Side-chain requirements of a minibinder against a pentapeptide repeat-containing protein

The target, a pentapeptide repeat-containing protein or one domain of it, has the sequence MVMSGSSDDPRDNTGEKGEKLDWSFQNRSNSLLRKGRHPGSNFRRAVLDGADLTEGDFSNCDFRRASMVGADLMKSAFDNADFRGADLKKARLNLSNFNNCQFKGADLRGIRGKYAIWRGSDWWNATLDDDLKKTLMKKWPKPDN

The starting design is a 63-residue minibinder with the sequence SDEEEFKKLQKEADSLSEYMEKNNIEPNPNSGTFSPGSLTDEQYKAVKKFEELLKKLEKFDDF

The site lies almost entirely on target loops, where the nonpolar M74 and L95 and the aromatic Y115 sit among the basic K75, R112 and K114. Binder helix 1 meets Y115 and forms salt bridges from D14 to target K114 and from E21 to target K139. Helix 2 lays F50 and L54 against target L95 and Y115, and a short tail ending in F63 follows it. All structures and binding effects described here are computed, not measured. Substitutions are always in the binder, and each trial is compared with the best design so far, called the reference.

Trial 1, N28V, is predicted to be neutral. Position 28 lies in the loop between the helices, and neither asparagine nor valine makes a lasting contact with the target there. The starting design remains the reference.

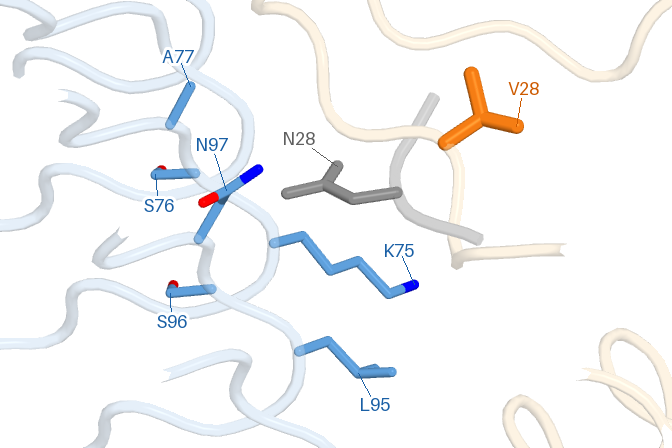
N28V near target K75, L95 and N97, with the old side chain in gray, the new one in orange and target residues in blue, as in all close-ups. The close-ups each come from a single predicted structure, whose polar contacts are dashed; a bond that most other predictions lack is treated as absent in the text.

Trial 2 combines Q10H, L54Q and F63M and gives a large predicted loss, with no reliable placement of the binder. In the reference, Q10 rests on target K114, L54 on L95 and Y115, and F63 on M74, N94, K114 and Y115. Losing the phenyl ring and making position 54 polar could both weaken packing, but their effects cannot be separated.

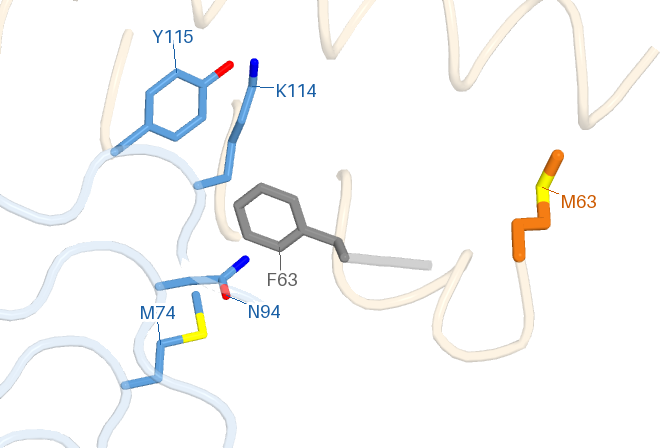
F63M with target M74, N94, K114 and Y115, the variant superimposed on the reference pose.

In trial 3, D14W, N28T and N30K are expected to reduce affinity sharply, and the binding geometry becomes uncertain. The two loop asparagines have little contact to lose. D14, however, pairs with target K114 and hydrogen-bonds to Y115, and since tryptophan is bulky and uncharged, this substitution is the likeliest cause.

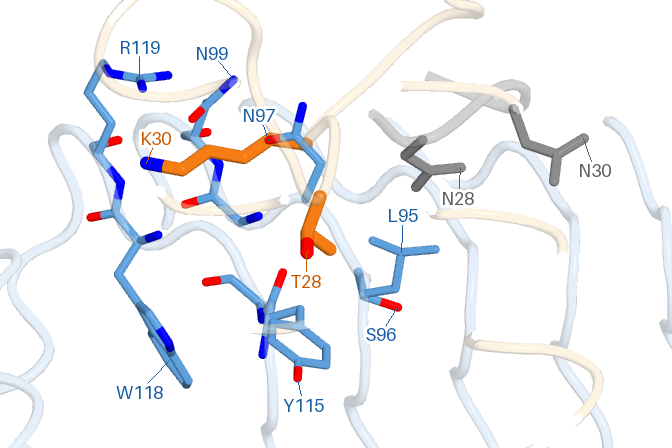
N30K and N28T near target L95, N97, Y115 and R119, the variant overlaid on the reference pose.

E21Q, E26V and F63H, in trial 4, are predicted to be strongly deleterious. No dependable complex emerges. Glutamine lacks the charge with which E21 pairs with target K139, and histidine is smaller and more polar than the ring it replaces, so either may contribute. E26 only grazes target N97 and I117 in the reference.

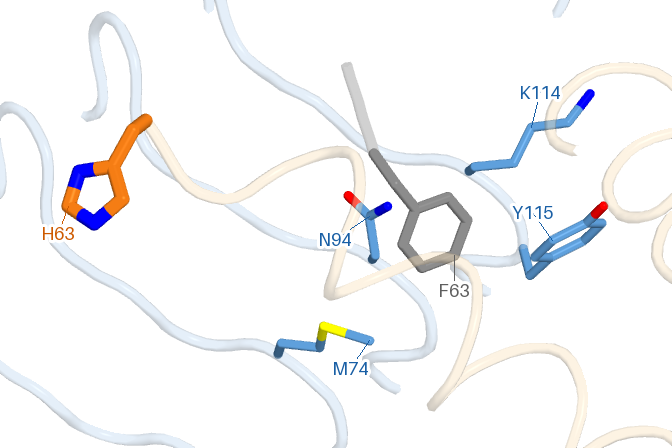
F63H beside target M74, N94, K114 and Y115, the variant placed on the reference pose.

Trial 5 introduces S17Y, N30R and D61P, for a predicted gain. Y17 in helix 1 packs against target Y115 as serine did, but offers a broader surface. P61 keeps the backbone hydrogen bond to target R112 and may stiffen the tail. R30 comes near target R37, a pairing of like charges that does not explain an improvement. No substitution can be credited alone, and all three enter the new reference.

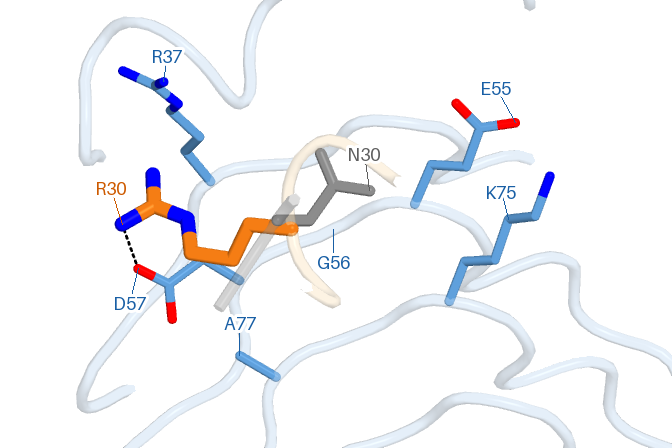
N30R with target R37, E55, D57 and K75.

Trial 6, with Y17W, F50W and F63Y, is expected to reduce affinity. W17 and W50 both still touch target Y115, and W50 also reaches L95. Y63 keeps M74, N94 and the backbone bond to R112, but loses the packing on K114 and Y115 and a backbone bond to R92 seen in the reference. The added hydroxyl may fit poorly, although the tryptophans could share the blame.

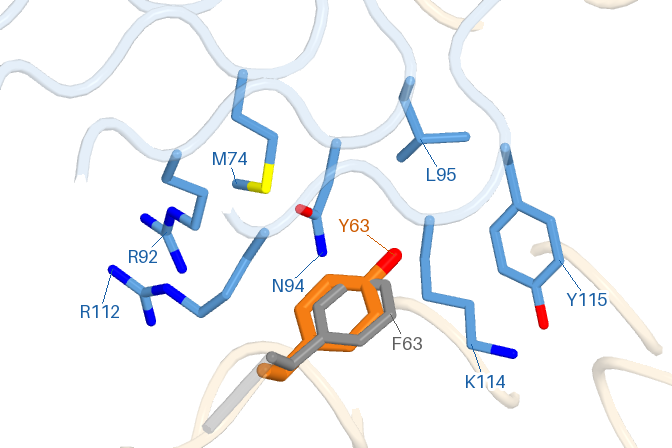
F63Y among target M74, R92, N94, R112, K114 and Y115.

E58Q alone, in trial 7, is predicted to be neutral. This helix 2 residue still packs on target M74, and its salt bridge to K75 becomes a hydrogen bond. An uncharged polar partner for that lysine apparently suffices. The reference retains E58.

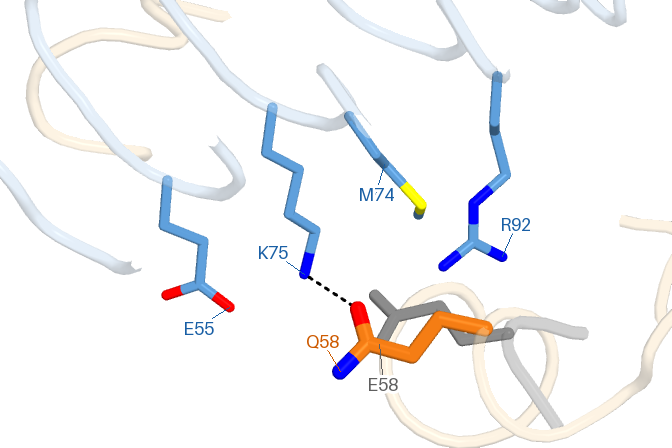
E58Q with target M74, K75 and R92.

A large predicted loss follows E26D, D62T and F63Q in trial 8, where the binder has no well-defined position. E26 forms a salt bridge with target R119 in the reference, which the shorter aspartate may not reach, while D62 only brushes R112. Glutamine at 63 puts a polar amide in place of a well-packed ring, another plausible cost.

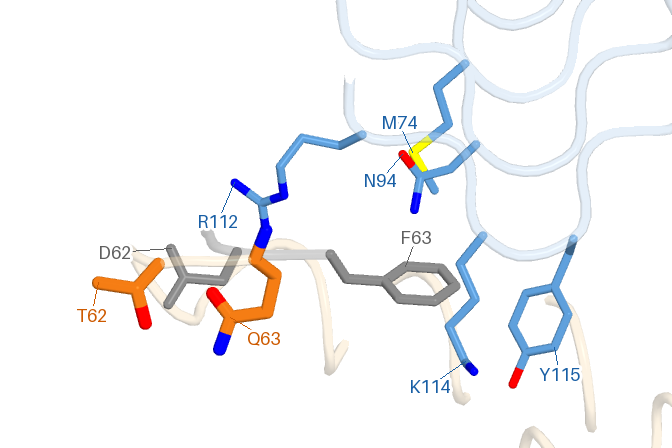
F63Q and D62T near target M74, N94, R112, K114 and Y115.

Trial 9 makes the single substitution F63I, which is predicted to be strongly deleterious. With this change alone, the complex can no longer be modelled with confidence. Isoleucine is hydrophobic but branched and shorter, suggesting that spanning target M74, N94, K114 and Y115 depends on the flat shape and reach of phenylalanine.

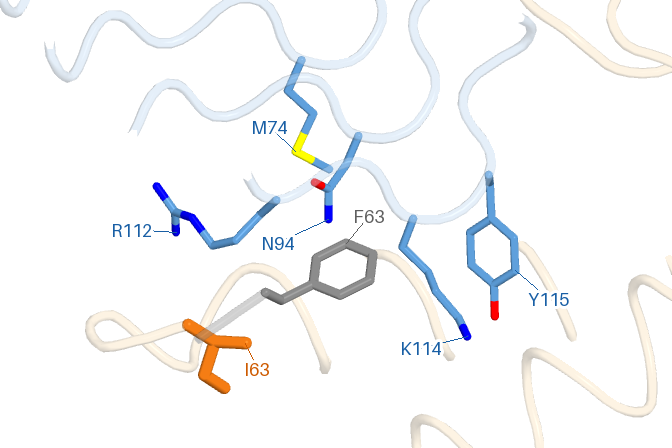
F63I with target M74, N94, R112, K114 and Y115, the variant superimposed on the reference pose.

In trial 10, Y17L, E21R and P29S are expected to reduce affinity greatly. The variant yields no trustworthy arrangement. Arginine at 21 would face target K139 with a like charge, leucine removes the ring resting on Y115, and serine may loosen a loop where P29 lightly touches L95. Any of these could contribute.

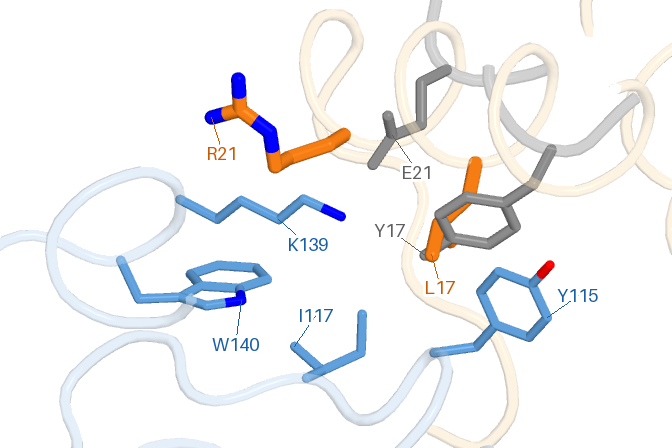
Y17L and E21R near target Y115, I117, K139 and W140.

Trial 11 brings together D14S, F50Y and F63H, with a large predicted loss and an unresolved binding mode. Serine cannot preserve the salt bridge to target K114, tyrosine adds a hydroxyl where F50 meets Y115, and histidine again displaces the terminal phenylalanine. With positions 14 and 63 both altered, little can be inferred about F50Y.

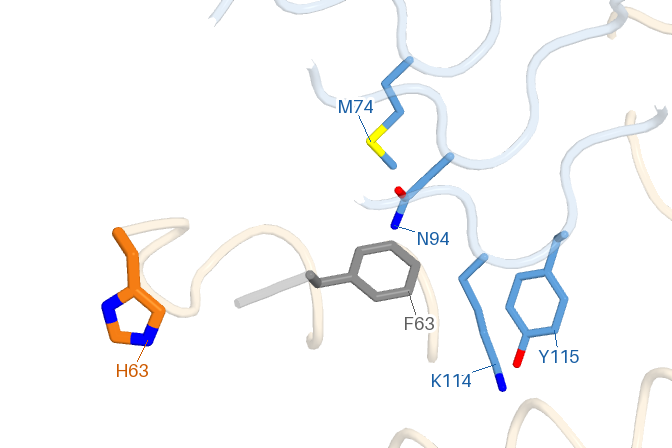
F63H against target M74, N94, K114 and Y115, the variant overlaid on the reference pose.

N28Q, F34L and D62E, in trial 12, are expected to enhance affinity. Whereas N28 had no stable contact, Q28 packs on target L95 and I117 and hydrogen-bonds to the backbone of Y115. Its neighbour P29 now lies against target K75, S76 and A77, and R30 no longer approaches R37. L34 stays clear of the target and E62 remains marginal. Glutamine's extra reach is thus the likeliest explanation, consistent with the shorter valine changing nothing, though it is not tested alone. This variant becomes the reference.

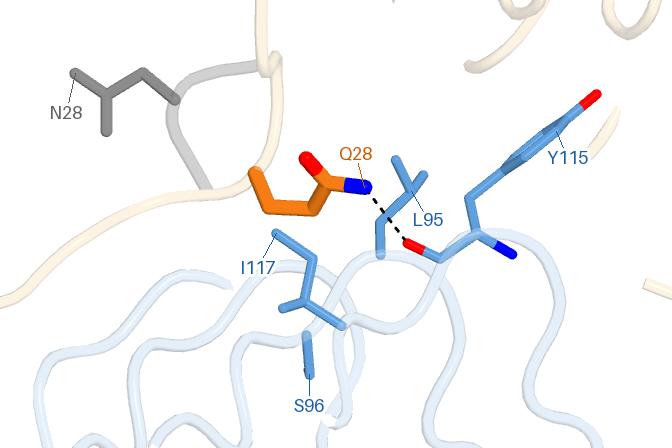
N28Q with target L95, S96, Y115 and I117.

Trial 13 applies Y17F, E21W and E58K and gives a predicted loss. F17 keeps target Y115 and adds I117. W21 trades the K139 salt bridge for packing on target W140, with binder E18 taking over the pairing. K58 still touches M74 but now places a positive charge beside target K75, and Q28 loses its hold on L95 and the Y115 backbone. Since E58Q was tolerated, repulsion is a more plausible cost at 58 than the missing salt bridge.

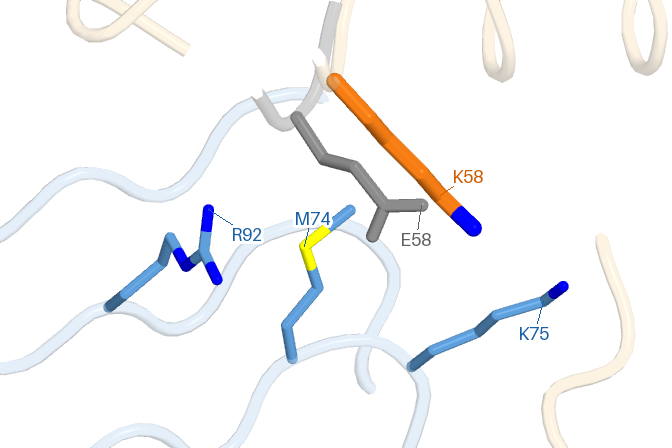
E58K near target M74, K75 and R92.

For trial 14, A13W, E26Y and Q28L are predicted to be strongly deleterious, leaving the binder's placement in doubt. Tyrosine cannot form the salt bridge to target R119, and the leucine side chain cannot hydrogen-bond to the Y115 backbone. Tryptophan may also crowd Y115, which A13 just reaches.

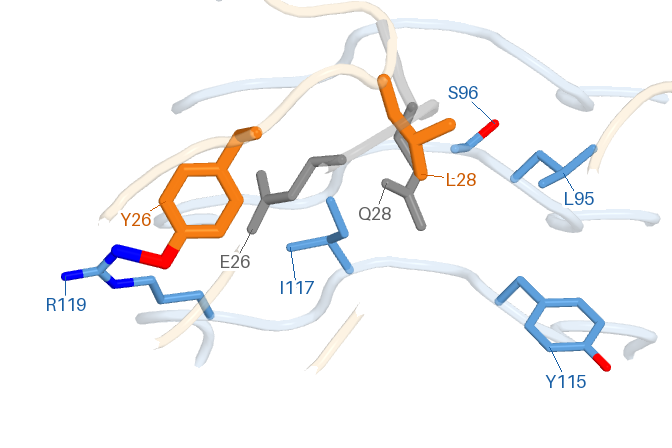
Q28L and E26Y with target L95, Y115, I117 and R119.

Trial 15, F63L, produces a large predicted loss. Leucine retains packing on target K114 and the backbone bond to R112, but gives up M74, N94, L95, Y115 and the bond to R92. Hydrogen bonds elsewhere also disappear, from Q10 to target Y115, from D14 to Y115 through the backbone and from P29 to N97. The phenyl ring therefore seems to help seat the whole binder.

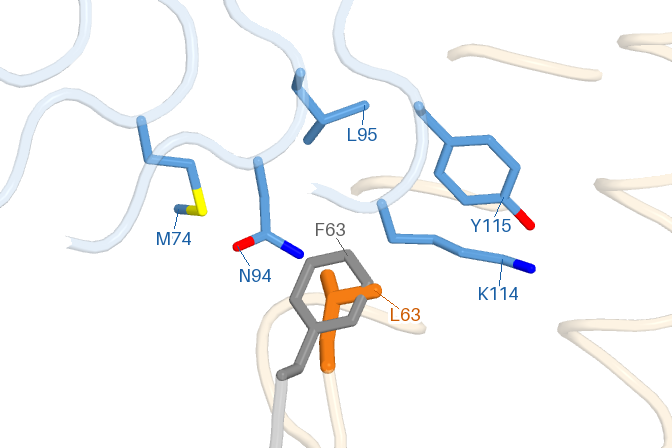
F63L among target M74, N94, L95, K114 and Y115.

In trial 16, L54T is predicted to be beneficial. Leucine in helix 2 packed on target K75, L95 and Y115, whereas threonine touches only L95, and binder E26 gains packing on I117. The contacts do not readily explain the gain, although a smaller side chain may let the neighbouring loop settle. T54 is carried forward.

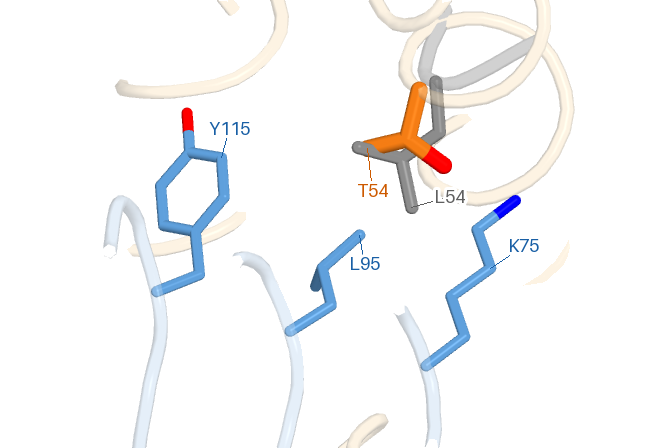
L54T with target K75, L95 and Y115.

This variant is the best overall, with a confidently modelled interface and a large predicted gain over the starting design. It carries S17Y, N28Q, N30R, F34L, L54T, D61P and D62E, and its sequence is SDEEEFKKLQKEADSLYEYMEKNNIEPQPRSGTLSPGSLTDEQYKAVKKFEELTKKLEKFPEF

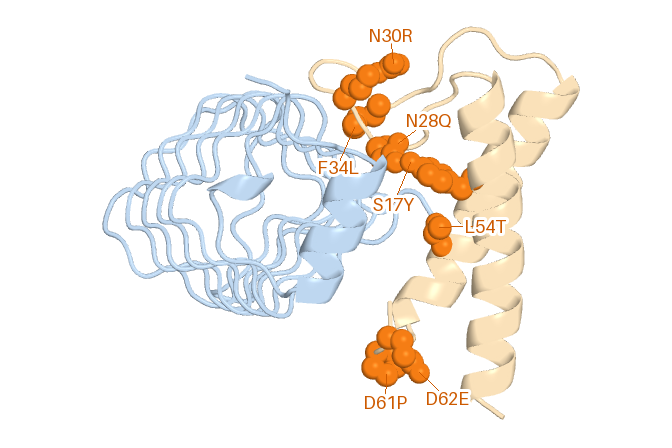
The whole final complex, with the target in pale blue, the binder in pale orange and side chains that differ from the start as orange spheres.

The predictions favor, most clearly, phenylalanine at binder position 63, packed against target M74, N94, L95, K114 and Y115, with backbone bonds to R92 and R112. Isoleucine and leucine each bring a large predicted loss, and every combination that replaces this residue also fares worse. Around target Y115 and L95, the favored arrangement has aromatic rings at 17 and 50, a glutamine at 28 able to reach the target backbone, and hydrogen bonds from Q10 and D14. Of these, the preferences at 10, 14, 17 and 50, and for glutamine at 28, rest on combined substitutions. At 54, the smaller threonine is preferred to leucine.

The predictions also favor acidic partners for the target's basic residues: D14 for K114, E21 for K139 and E26 for R119, again on evidence from combinations. Position 58 accepts glutamate or glutamine opposite K75. The changes to avoid are replacing F63 and, more tentatively, placing positive charges at 21 or 58 or tryptophan at the helix positions around target Y115.